# Design review: a minibinder against thymidylate kinase

A phenylalanine on a β-strand is the only aromatic residue of this site on thymidylate kinase from Enterobacteriaceae. Around it lie threonines, several arginines and a patch of small nonpolar side chains.

Target sequence: MRSKYIVIEGLEGAGKTTARNVVVETLQQLGIRDMVFTREPGGTQLAEKLRSLVLDIKSVGDEIICDKAEVLMFYAARVQLVETVIRPALANGAWVIGDRHDLSTQAYQGGGRGIDRHMLATLRDAVLGDFRPDLTLYLDVTPEVGLKRARARGELDRIEQESFDFFNRTRARYLELAAQDPGIRTIDATQPLDAVMHSIRTVVSEWVKEQGA

Starting binder, 69 residues: MLDREDIDEGIDIAIDIAYDNGIFSSDFSDVSFTINGYTFVLSKLEPNTFRVRVKSEDGELEYRFRFYR

This is the structural model for those sequences.
């Protein structure tokens, strides 16, 4: 079986760090040991500078970054990471475990910001072609639960300071897209931690078996 | 006691430090930080590979993560 690209998605506070660690542990138990980690935006020198520009509250002083510029910066960071990190890692036989990918833009900018879905689909296709993750784990949590967890960790970035309405629209878009794509597996992240971990182990183990058949 | 949430938080902090100060630096020195009285030590092993260790009541735990170059 060729190396795979697995992405973890969810609102802030959904438990993506625990999920990533459970995915890694599960893959190791299945004999998969060569793994590369990524985060988006980020993971290259250019992409990390773009991350600072788009996420830091005072990156451009008091200037407001317009929604389309925000989208374009996410896609610039994404294509740099895909072409210089993800594709080469996969070609060398390493599995890639990503913290966010294109689904985040579809959900946050498409759902949360209300940006035209045709525009976002056109950008995705122009930038990525047919490049897609092999598996996406969507950790579903309500904004109330997720933001409570995130606020306990410290100061919020530009996206995290948005309203509950923004995050409710973002979640709604995640769920809508997950319902349409069998490559997106939803995990109920409101469960107790042990149950969430068990759900992830089960989904990943069964998915790996399906890939090897 | 060192629980799963503390472990995951320590790994998350270590990954952030690696992205912010480690991956693109040639002279990364070990970094220590504390969560609930437990000391995590982040080391760069190779240009693209990091290790975080923490000692608990049940022994020492170690996690490794790699970035592609």
């Amino acid at each position: 079986m060729r190396s795979k690209y697995i992405v973890i998605e969810g609102l802030e506070g959904a438990g993506k760090t625990t999920a990533r660690n459970v995915v890694v542990e599960t893959l190791q138990q299945l004999g998969i040991r060569d793994m590369v980690f990524t985060r988006e935006p980020g993971g290259t020198q250019l992409a990390e500078k773009l991350r600072s520009l788009v996420l830091d509250i005072k990156s451009v002083g008091d200037e407001i970054i317009c929604d389309k510029a925000e989208v374009l910066m996410f896609y610039a960071a994404r294509v740099q990471l895909v072409e210089t990190v993800i594709r080469p890692a996969l070609a060398n036989g390493a599995w890639v475990i990503g913290d966010r990918h294109d689904l985040s833009t579809q959900a946050y900018q498409g759902g949360g910001r209300g940006i035209d879905r045709h525009m976002l689909a056109t950008l995705r296709d122009a930038v990525l072609g047919d490049f897609r993750p092999d598996l996406t784990l969507y950790l579903d949590v309500t904004p109330e639960v997720g933001l409570k967890r995130a606020r306990a960790r410290g100061e919020l970035d530009r996206i995290e300071q948005e309203s509950f309405d923004f995050f409710n629209r973002t979640r709604a878009r995640y769920l809508e897209l997950a319902a349409q794509d069998p490559g997106i597996r939803t995990i109920d992240a409101t469960q107790p931690l042990d149950a969430v971990m068990h759900s992830i182990r089960t989904v990943v183990s069964e998915w790996v078996k399906e890939q090897g058949a | 006691m060192l629980d799963r949430e503390d472990i995951d938080e320590g790994i998350d902090i270590a990954i952030d430090i690696a992205y912010d100060n480690g991956i693109f630096s040639s002279d990364f020195s070990d970094v220590s930080f504390t969560i609930n009285g437990y000391t995590f030590v982040l080391s760069k092993l190779e240009p693209n590979t990091f290790r975080v260790r923490v000692k608990s009541e049940d022994g020492e735990l170690e996690y490794r993560f790699r970035f592609y170059r």

All structures and binding outcomes here were computed predictions, and none was measured.

That phenylalanine, target Phe37, initially met Phe65 and Phe67 of the binder and formed a backbone hydrogen bond with Arg66 in the binder's fourth strand. The binder's first helix ran past target Thr17, Thr18 and Arg39. Each design introduced substitutions into the parent sequence, meaning the best binder predicted up to that point.

## The first helix and its surroundings

Ala18Leu+Asn48Asp changed a helix residue and a loop residue, neither in steady contact with the target. The predicted verdict was a gain, and both were kept. The new side chains also stayed clear of the target. Elsewhere, binder Phe24 gained contact with target Glu48, while binder Asp20 lost both its salt bridge to target Arg39 and its proximity to the like-charged Glu48. Reduced repulsion may have helped, but neither substitution could be credited alone.

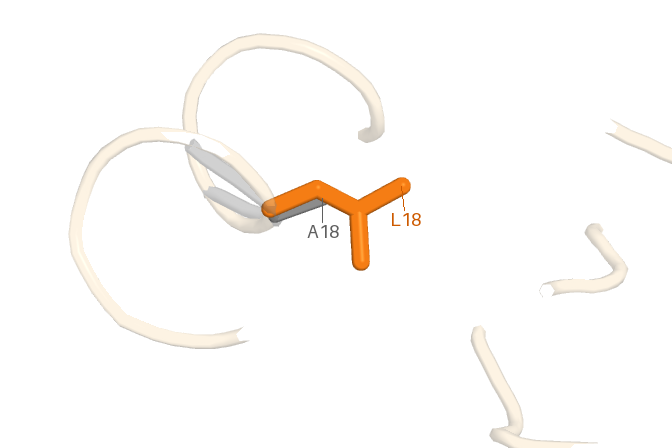
Ala18Leu is shown with the old side chain gray and the new one orange; target residues, blue in close-ups, are too distant to appear. These views use one predicted model apiece and draw its polar contacts as dashes; the text counts only contacts that most of the models share.

Glu9Tyr+Asn21Glu replaced two helix residues that had no lasting target contact. Computed against the parent sequence, the outcome was positive for binding, and both were carried forward. Binder Tyr9 lay against target Arg153 and hydrogen-bonded to its backbone. Binder Ile11 shifted from target Asn21 to Thr17, binder Tyr63 met target Asn21, and binder Tyr19 lost its hydrogen bond to the backbone of target Arg39. Aromatic rings pack well against arginine, making Tyr9 a plausible, though unisolated, contributor.

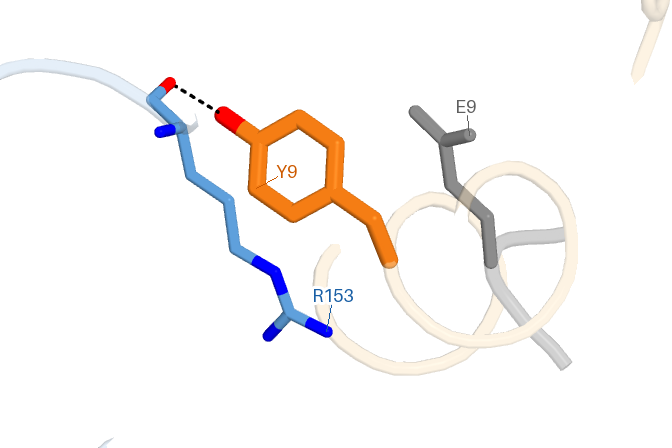
Glu9Tyr is shown beside target Arg153.

## Around target Thr17 and the arginines

Asp12Ala+Arg66Lys altered the helix and fourth strand. Binder Asp12 had hydrogen-bonded to target Thr17 and formed salt bridges with target Arg20 and Arg153. Binder Arg66 had paired with target Asp34, besides bonding to the Phe37 backbone. Following these substitutions, predicted binding was severely impaired, and the design was dropped. The binder could not be placed reliably. Alanine lacks a polar side chain and lysine offers fewer hydrogen-bonding groups than arginine, so either could have been responsible.

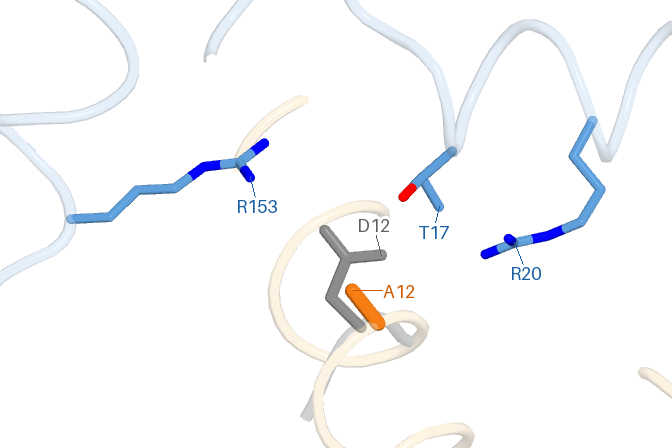
Asp12Ala is overlaid on the parent's pose with target Thr17, Arg20 and Arg153.

Asp12Asn+Tyr63Met changed the same aspartate and the fourth-strand tyrosine that rested on target Asn21. With this pair included, the binder was expected to outbind the parent sequence, which it replaced. Binder Met63 reached both Thr17 and Asn21 of the target, whereas Asn12 only grazed target Thr17 and Arg39. The salt bridges from position 12 therefore seemed dispensable, at least alongside Met63. Flexible methionine may have fitted this surface better than a rigid ring, although its effect was not isolated.

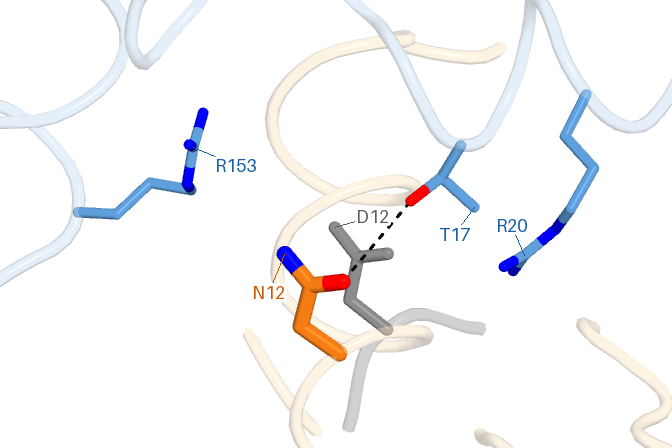
Asp12Asn is shown with target Thr17, Arg20 and Arg153.

Glu5Asp+Met63Glu shortened the helix glutamate that formed a salt bridge with target Arg149 and replaced the methionine lying on target Thr17 and Asn21. As I read the prediction, this was a large loss for binding, and the parent sequence stood. No dependable binding mode emerged. A carboxylate may have been costly where tyrosine and methionine had packed, or aspartate may have fallen short of the arginine.

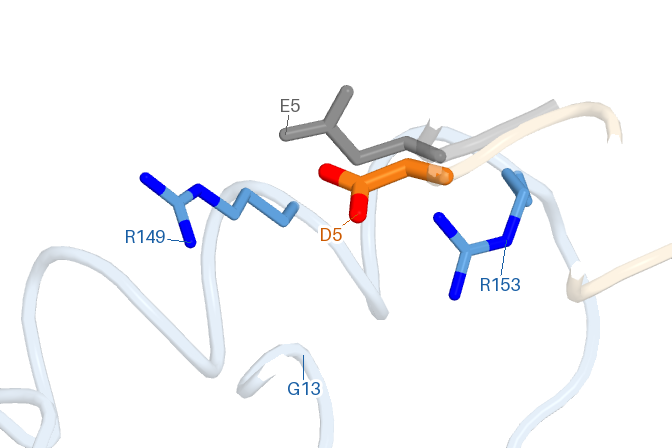
Glu5Asp is overlaid on the parent's pose with target Gly13, Arg149 and Arg153.

## The nonpolar patch and the binder's loops

Ile11Thr+Tyr68Val changed the helix isoleucine touching target Thr17 and the tail tyrosine covering target Val36, Val85, Pro88 and Ala89. The computed verdict was a heavy loss, and neither was kept. The modelled complex was too uncertain to reveal contacts. Valine was perhaps too short to span the patch, while threonine offered less nonpolar surface on the helix.

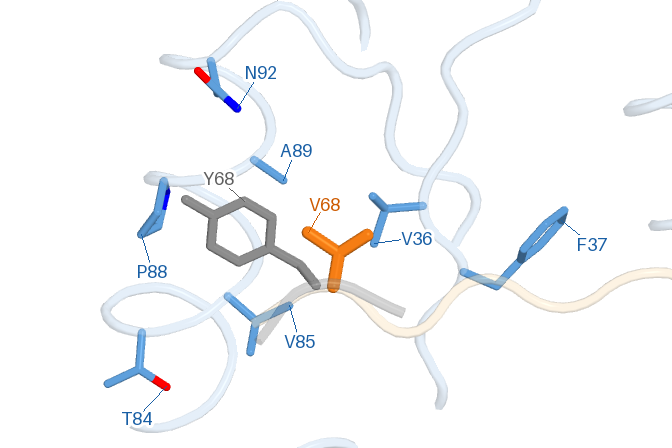
Tyr68Val is overlaid on the parent's pose among target residues including Val36, Val85, Pro88 and Ala89.

Ile23Val trimmed one carbon from a loop residue without steady target contact. Compared with the parent sequence, the computed outcome was positive for binding, and valine was retained. It made no steady contact either, so the contacts did not explain the gain.

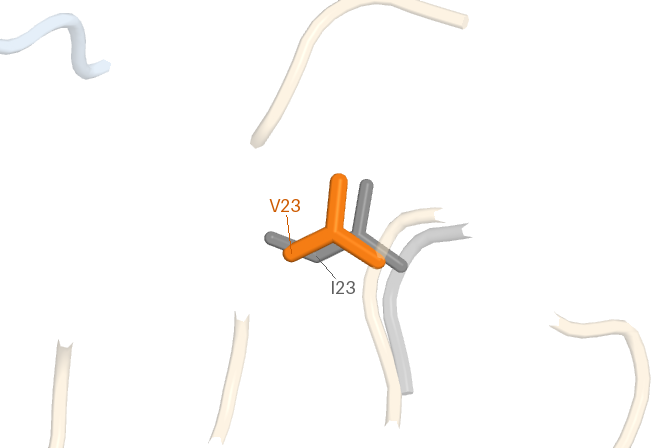
Ile23Val is shown with no target residue near enough to draw.

Met63Phe+Tyr68Arg replaced the methionine on target Thr17 and Asn21 and the tyrosine on the nonpolar patch. Following these substitutions, the complex showed greatly impaired predicted binding, and both were discarded. The binder's position was unresolved. Charged arginine probably suited the patch poorly, consistent with a need for tyrosine's broad ring. Phenylalanine could also have contributed, though the similar tyrosine had been accommodated at position 63.

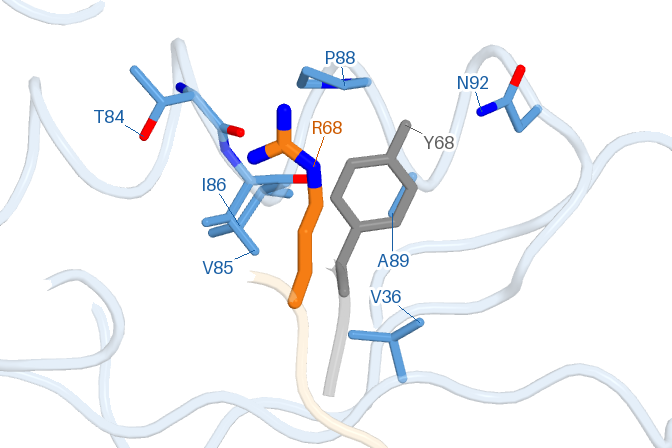
Tyr68Arg is overlaid on the parent's pose among target residues including Val36, Val85, Pro88 and Asn92.

## The helix face toward target Leu193 and Gly15

Arg4Pro+Ile15Tyr changed two helix residues, the first touching target Leu193 and the second target Phe37 and Arg39. With both present, the binder was expected to underperform the parent sequence, which stayed in place. Both new residues kept those partners. Binder Met1 also reached target Leu193, Ile7 met target Thr17, and Asp8 exchanged packing against that threonine for a hydrogen bond. These contacts did not readily explain the loss, though proline or the bulkier tyrosine may have shifted the helix.

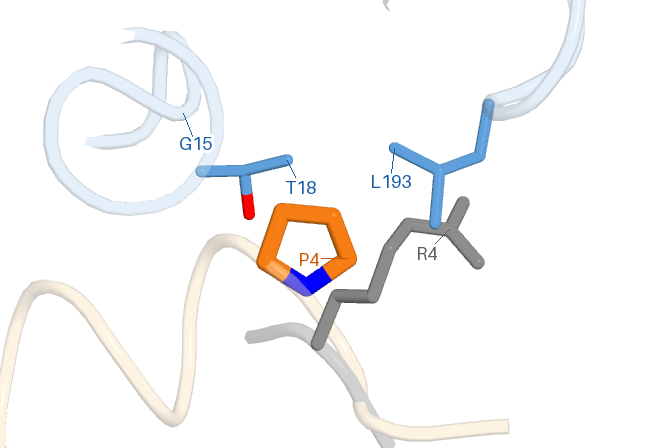
Arg4Pro is shown with target Gly15, Thr18 and Leu193.

Arg4Gln+Glu5Trp replaced the arginine on target Leu193 and the glutamate paired with target Arg149. To my eye, the prediction was a non-event for binding, and the parent sequence was retained. Binder Gln4 still touched Leu193, while Trp5 spread over target Ala14, Gly15 and Arg149. The added packing may have offset the missing salt bridge.

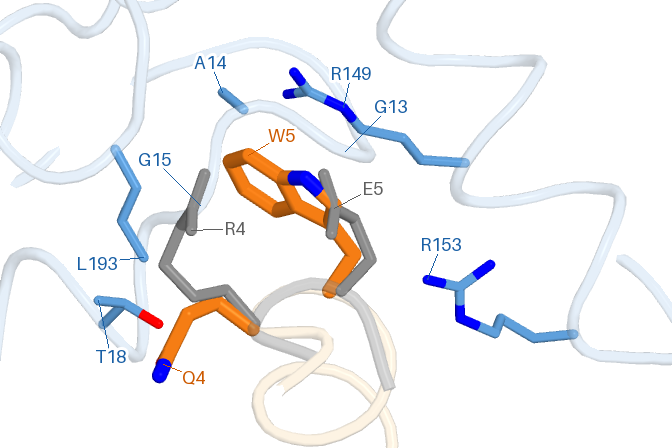
Arg4Gln+Glu5Trp is shown with target residues including Ala14, Gly15, Arg149 and Leu193.

Asp8Ser+Phe65Tyr involved both helix and strand. Binder Asp8 had sat against target Gly15 and Thr17, hydrogen-bonding to the backbone and side chain of target Thr18. Binder Phe65 had rested on target Arg20 and Phe37. The predicted verdict was a large loss, and the design was set aside. No trustworthy arrangement was found. Serine may have lacked the reach and charge to replace aspartate, or the added tyrosine hydroxyl may have been hard to bury.

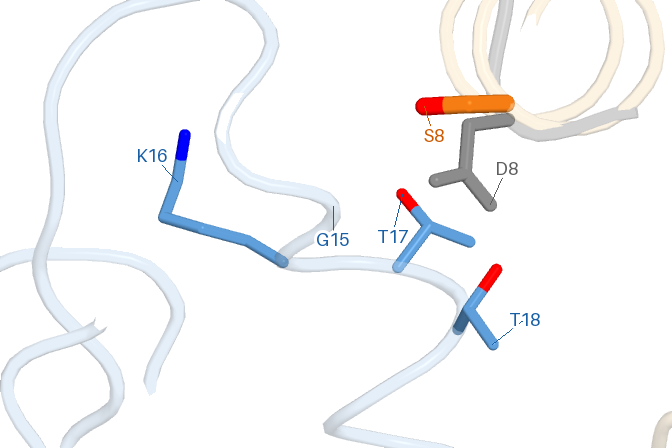
Asp8Ser is overlaid on the parent's pose with target Gly15, Lys16, Thr17 and Thr18.

Asp6Gln+Asp8Gln neutralized two helix aspartates, the first without a steady partner and the second bonded to target Thr18. Computed against the parent sequence, the outcome was strongly negative for binding, and neither was adopted. The binder's placement was again uncertain. Together with the serine design, this suggested that position 8 needed a short carboxylate, a good acceptor for backbone amides, although it was never changed alone.

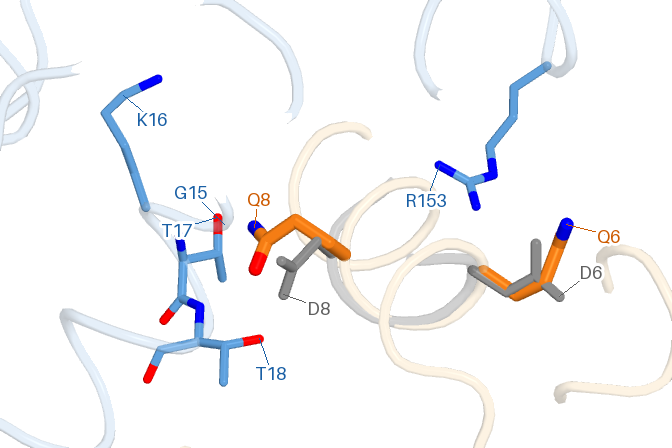
Asp6Gln+Asp8Gln is overlaid on the parent's pose with target Gly15, Lys16, Thr17, Thr18 and Arg153.

## The binder's sheet and target Phe37

Arg51Leu changed a third-strand residue with no persistent target contact. Following this substitution, modelled binding was essentially unchanged, and the parent sequence kept arginine. Leucine found no partner either, so the position probably mattered little to the interface.

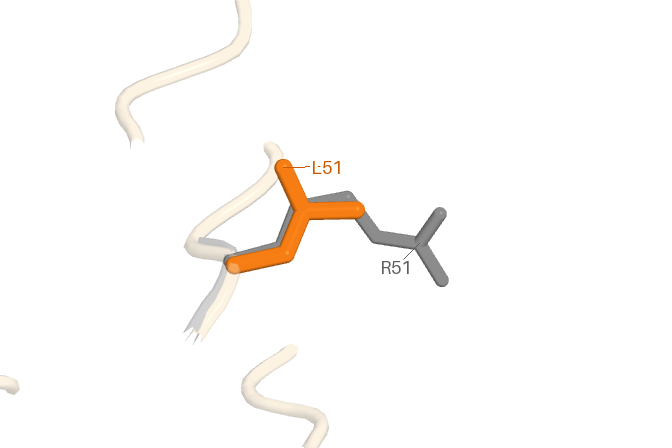
Arg51Leu is shown with no target residue close enough to appear.

Tyr9Phe+Phe67Tyr removed a hydroxyl from the helix residue on target Arg153 and added one to the tail residue on target Phe37. With this pair included, the binder was predicted to fall far below the parent sequence, and it was not carried forward. No reliable contacts could be read. A polar group beside Phe37 may have been unfavorable, or the Tyr9 hydroxyl may have mattered, though its earlier hydrogen bond was no longer evident in the parent.

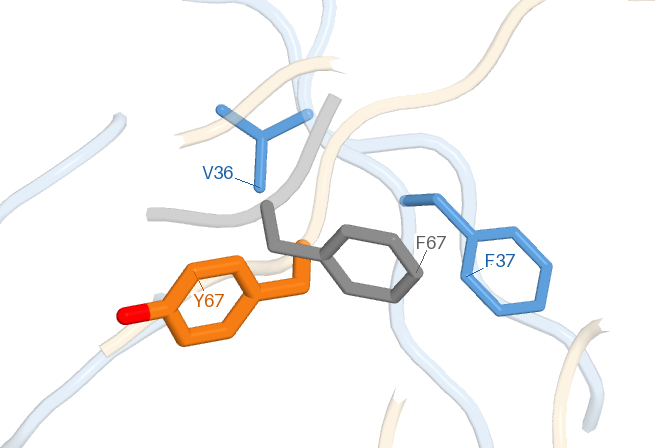
Phe67Tyr is overlaid on the parent's pose with target Val36 and Phe37.

Ile15Leu+Phe67Ser altered two binder residues touching target Phe37, with Ile15 also contacting target Arg39. As I saw it, the computed result was a major loss for binding, and the parent sequence remained. The complex had no well-defined arrangement. Serine would remove aromatic packing, and both replacements at position 67 fitted a preference for a nonpolar ring. Leucine's different branching could also have played a part.

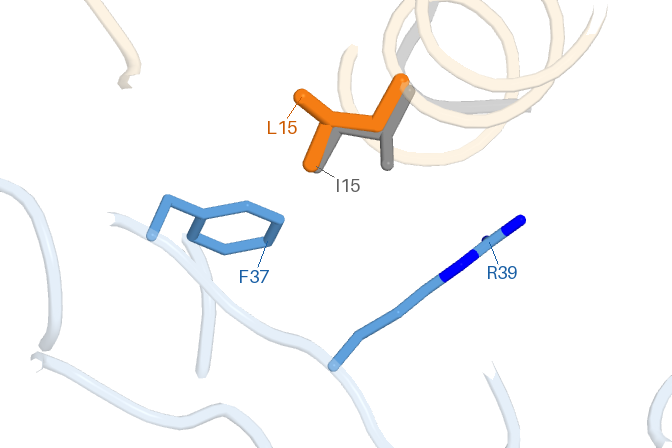
Ile15Leu is overlaid on the parent's pose with target Phe37 and Arg39.

## The interface as a whole

The best design arose with Ile23Val and carried Glu9Tyr+Asp12Asn+Ala18Leu+Asn21Glu+Ile23Val+Asn48Asp+Tyr63Met. It had a confidently modelled interface and was predicted to bind far better than the starting binder.

Final sequence: MLDREDIDYGINIAIDILYDEGVFSSDFSDVSFTINGYTFVLSKLEPDTFRVRVKSEDGELEMRFRFYR

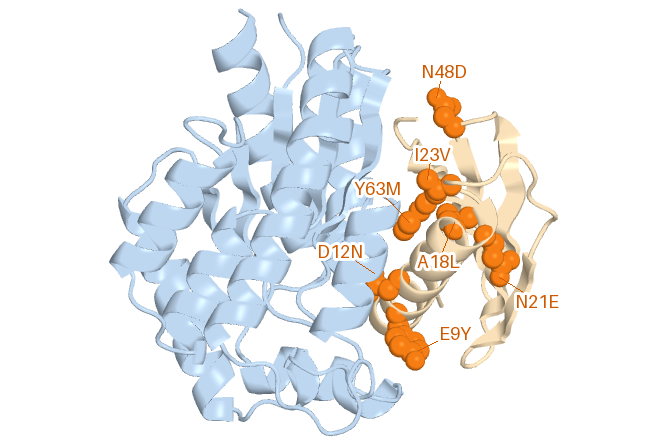
The final complex is shown with the target pale blue, the binder pale orange and side chains that differ from the start as orange spheres.

The predictions favored a binder that surrounded target Phe37 with nonpolar side chains (Ile15, Phe65 and Phe67), bonded to its backbone through Arg66, and covered the target's Val36, Val85, Pro88 and Ala89 with Tyr68. Along the helix, they favored a short carboxylate at position 8 for target Thr18, tyrosine at 9 for target Arg153, and a small polar side chain at 12, where asparagine ultimately hydrogen-bonded to target Thr17. Uncharged, flexible Met63 suited that same threonine. Binder Asp16 and Tyr19 at target Arg39, and Phe24 at target Thr44 and Gln45, persisted but were never varied.

The predictions tolerated Arg4Gln+Glu5Trp and Arg51Leu. They disfavored designs that replaced binder Asp8 or Tyr68, put hydroxyls at 65 or 67, placed alanine at 12 or glutamate at 63, or combined Pro4 with Tyr15. Each of these cautions came from paired substitutions, so the role of any single position remained an inference.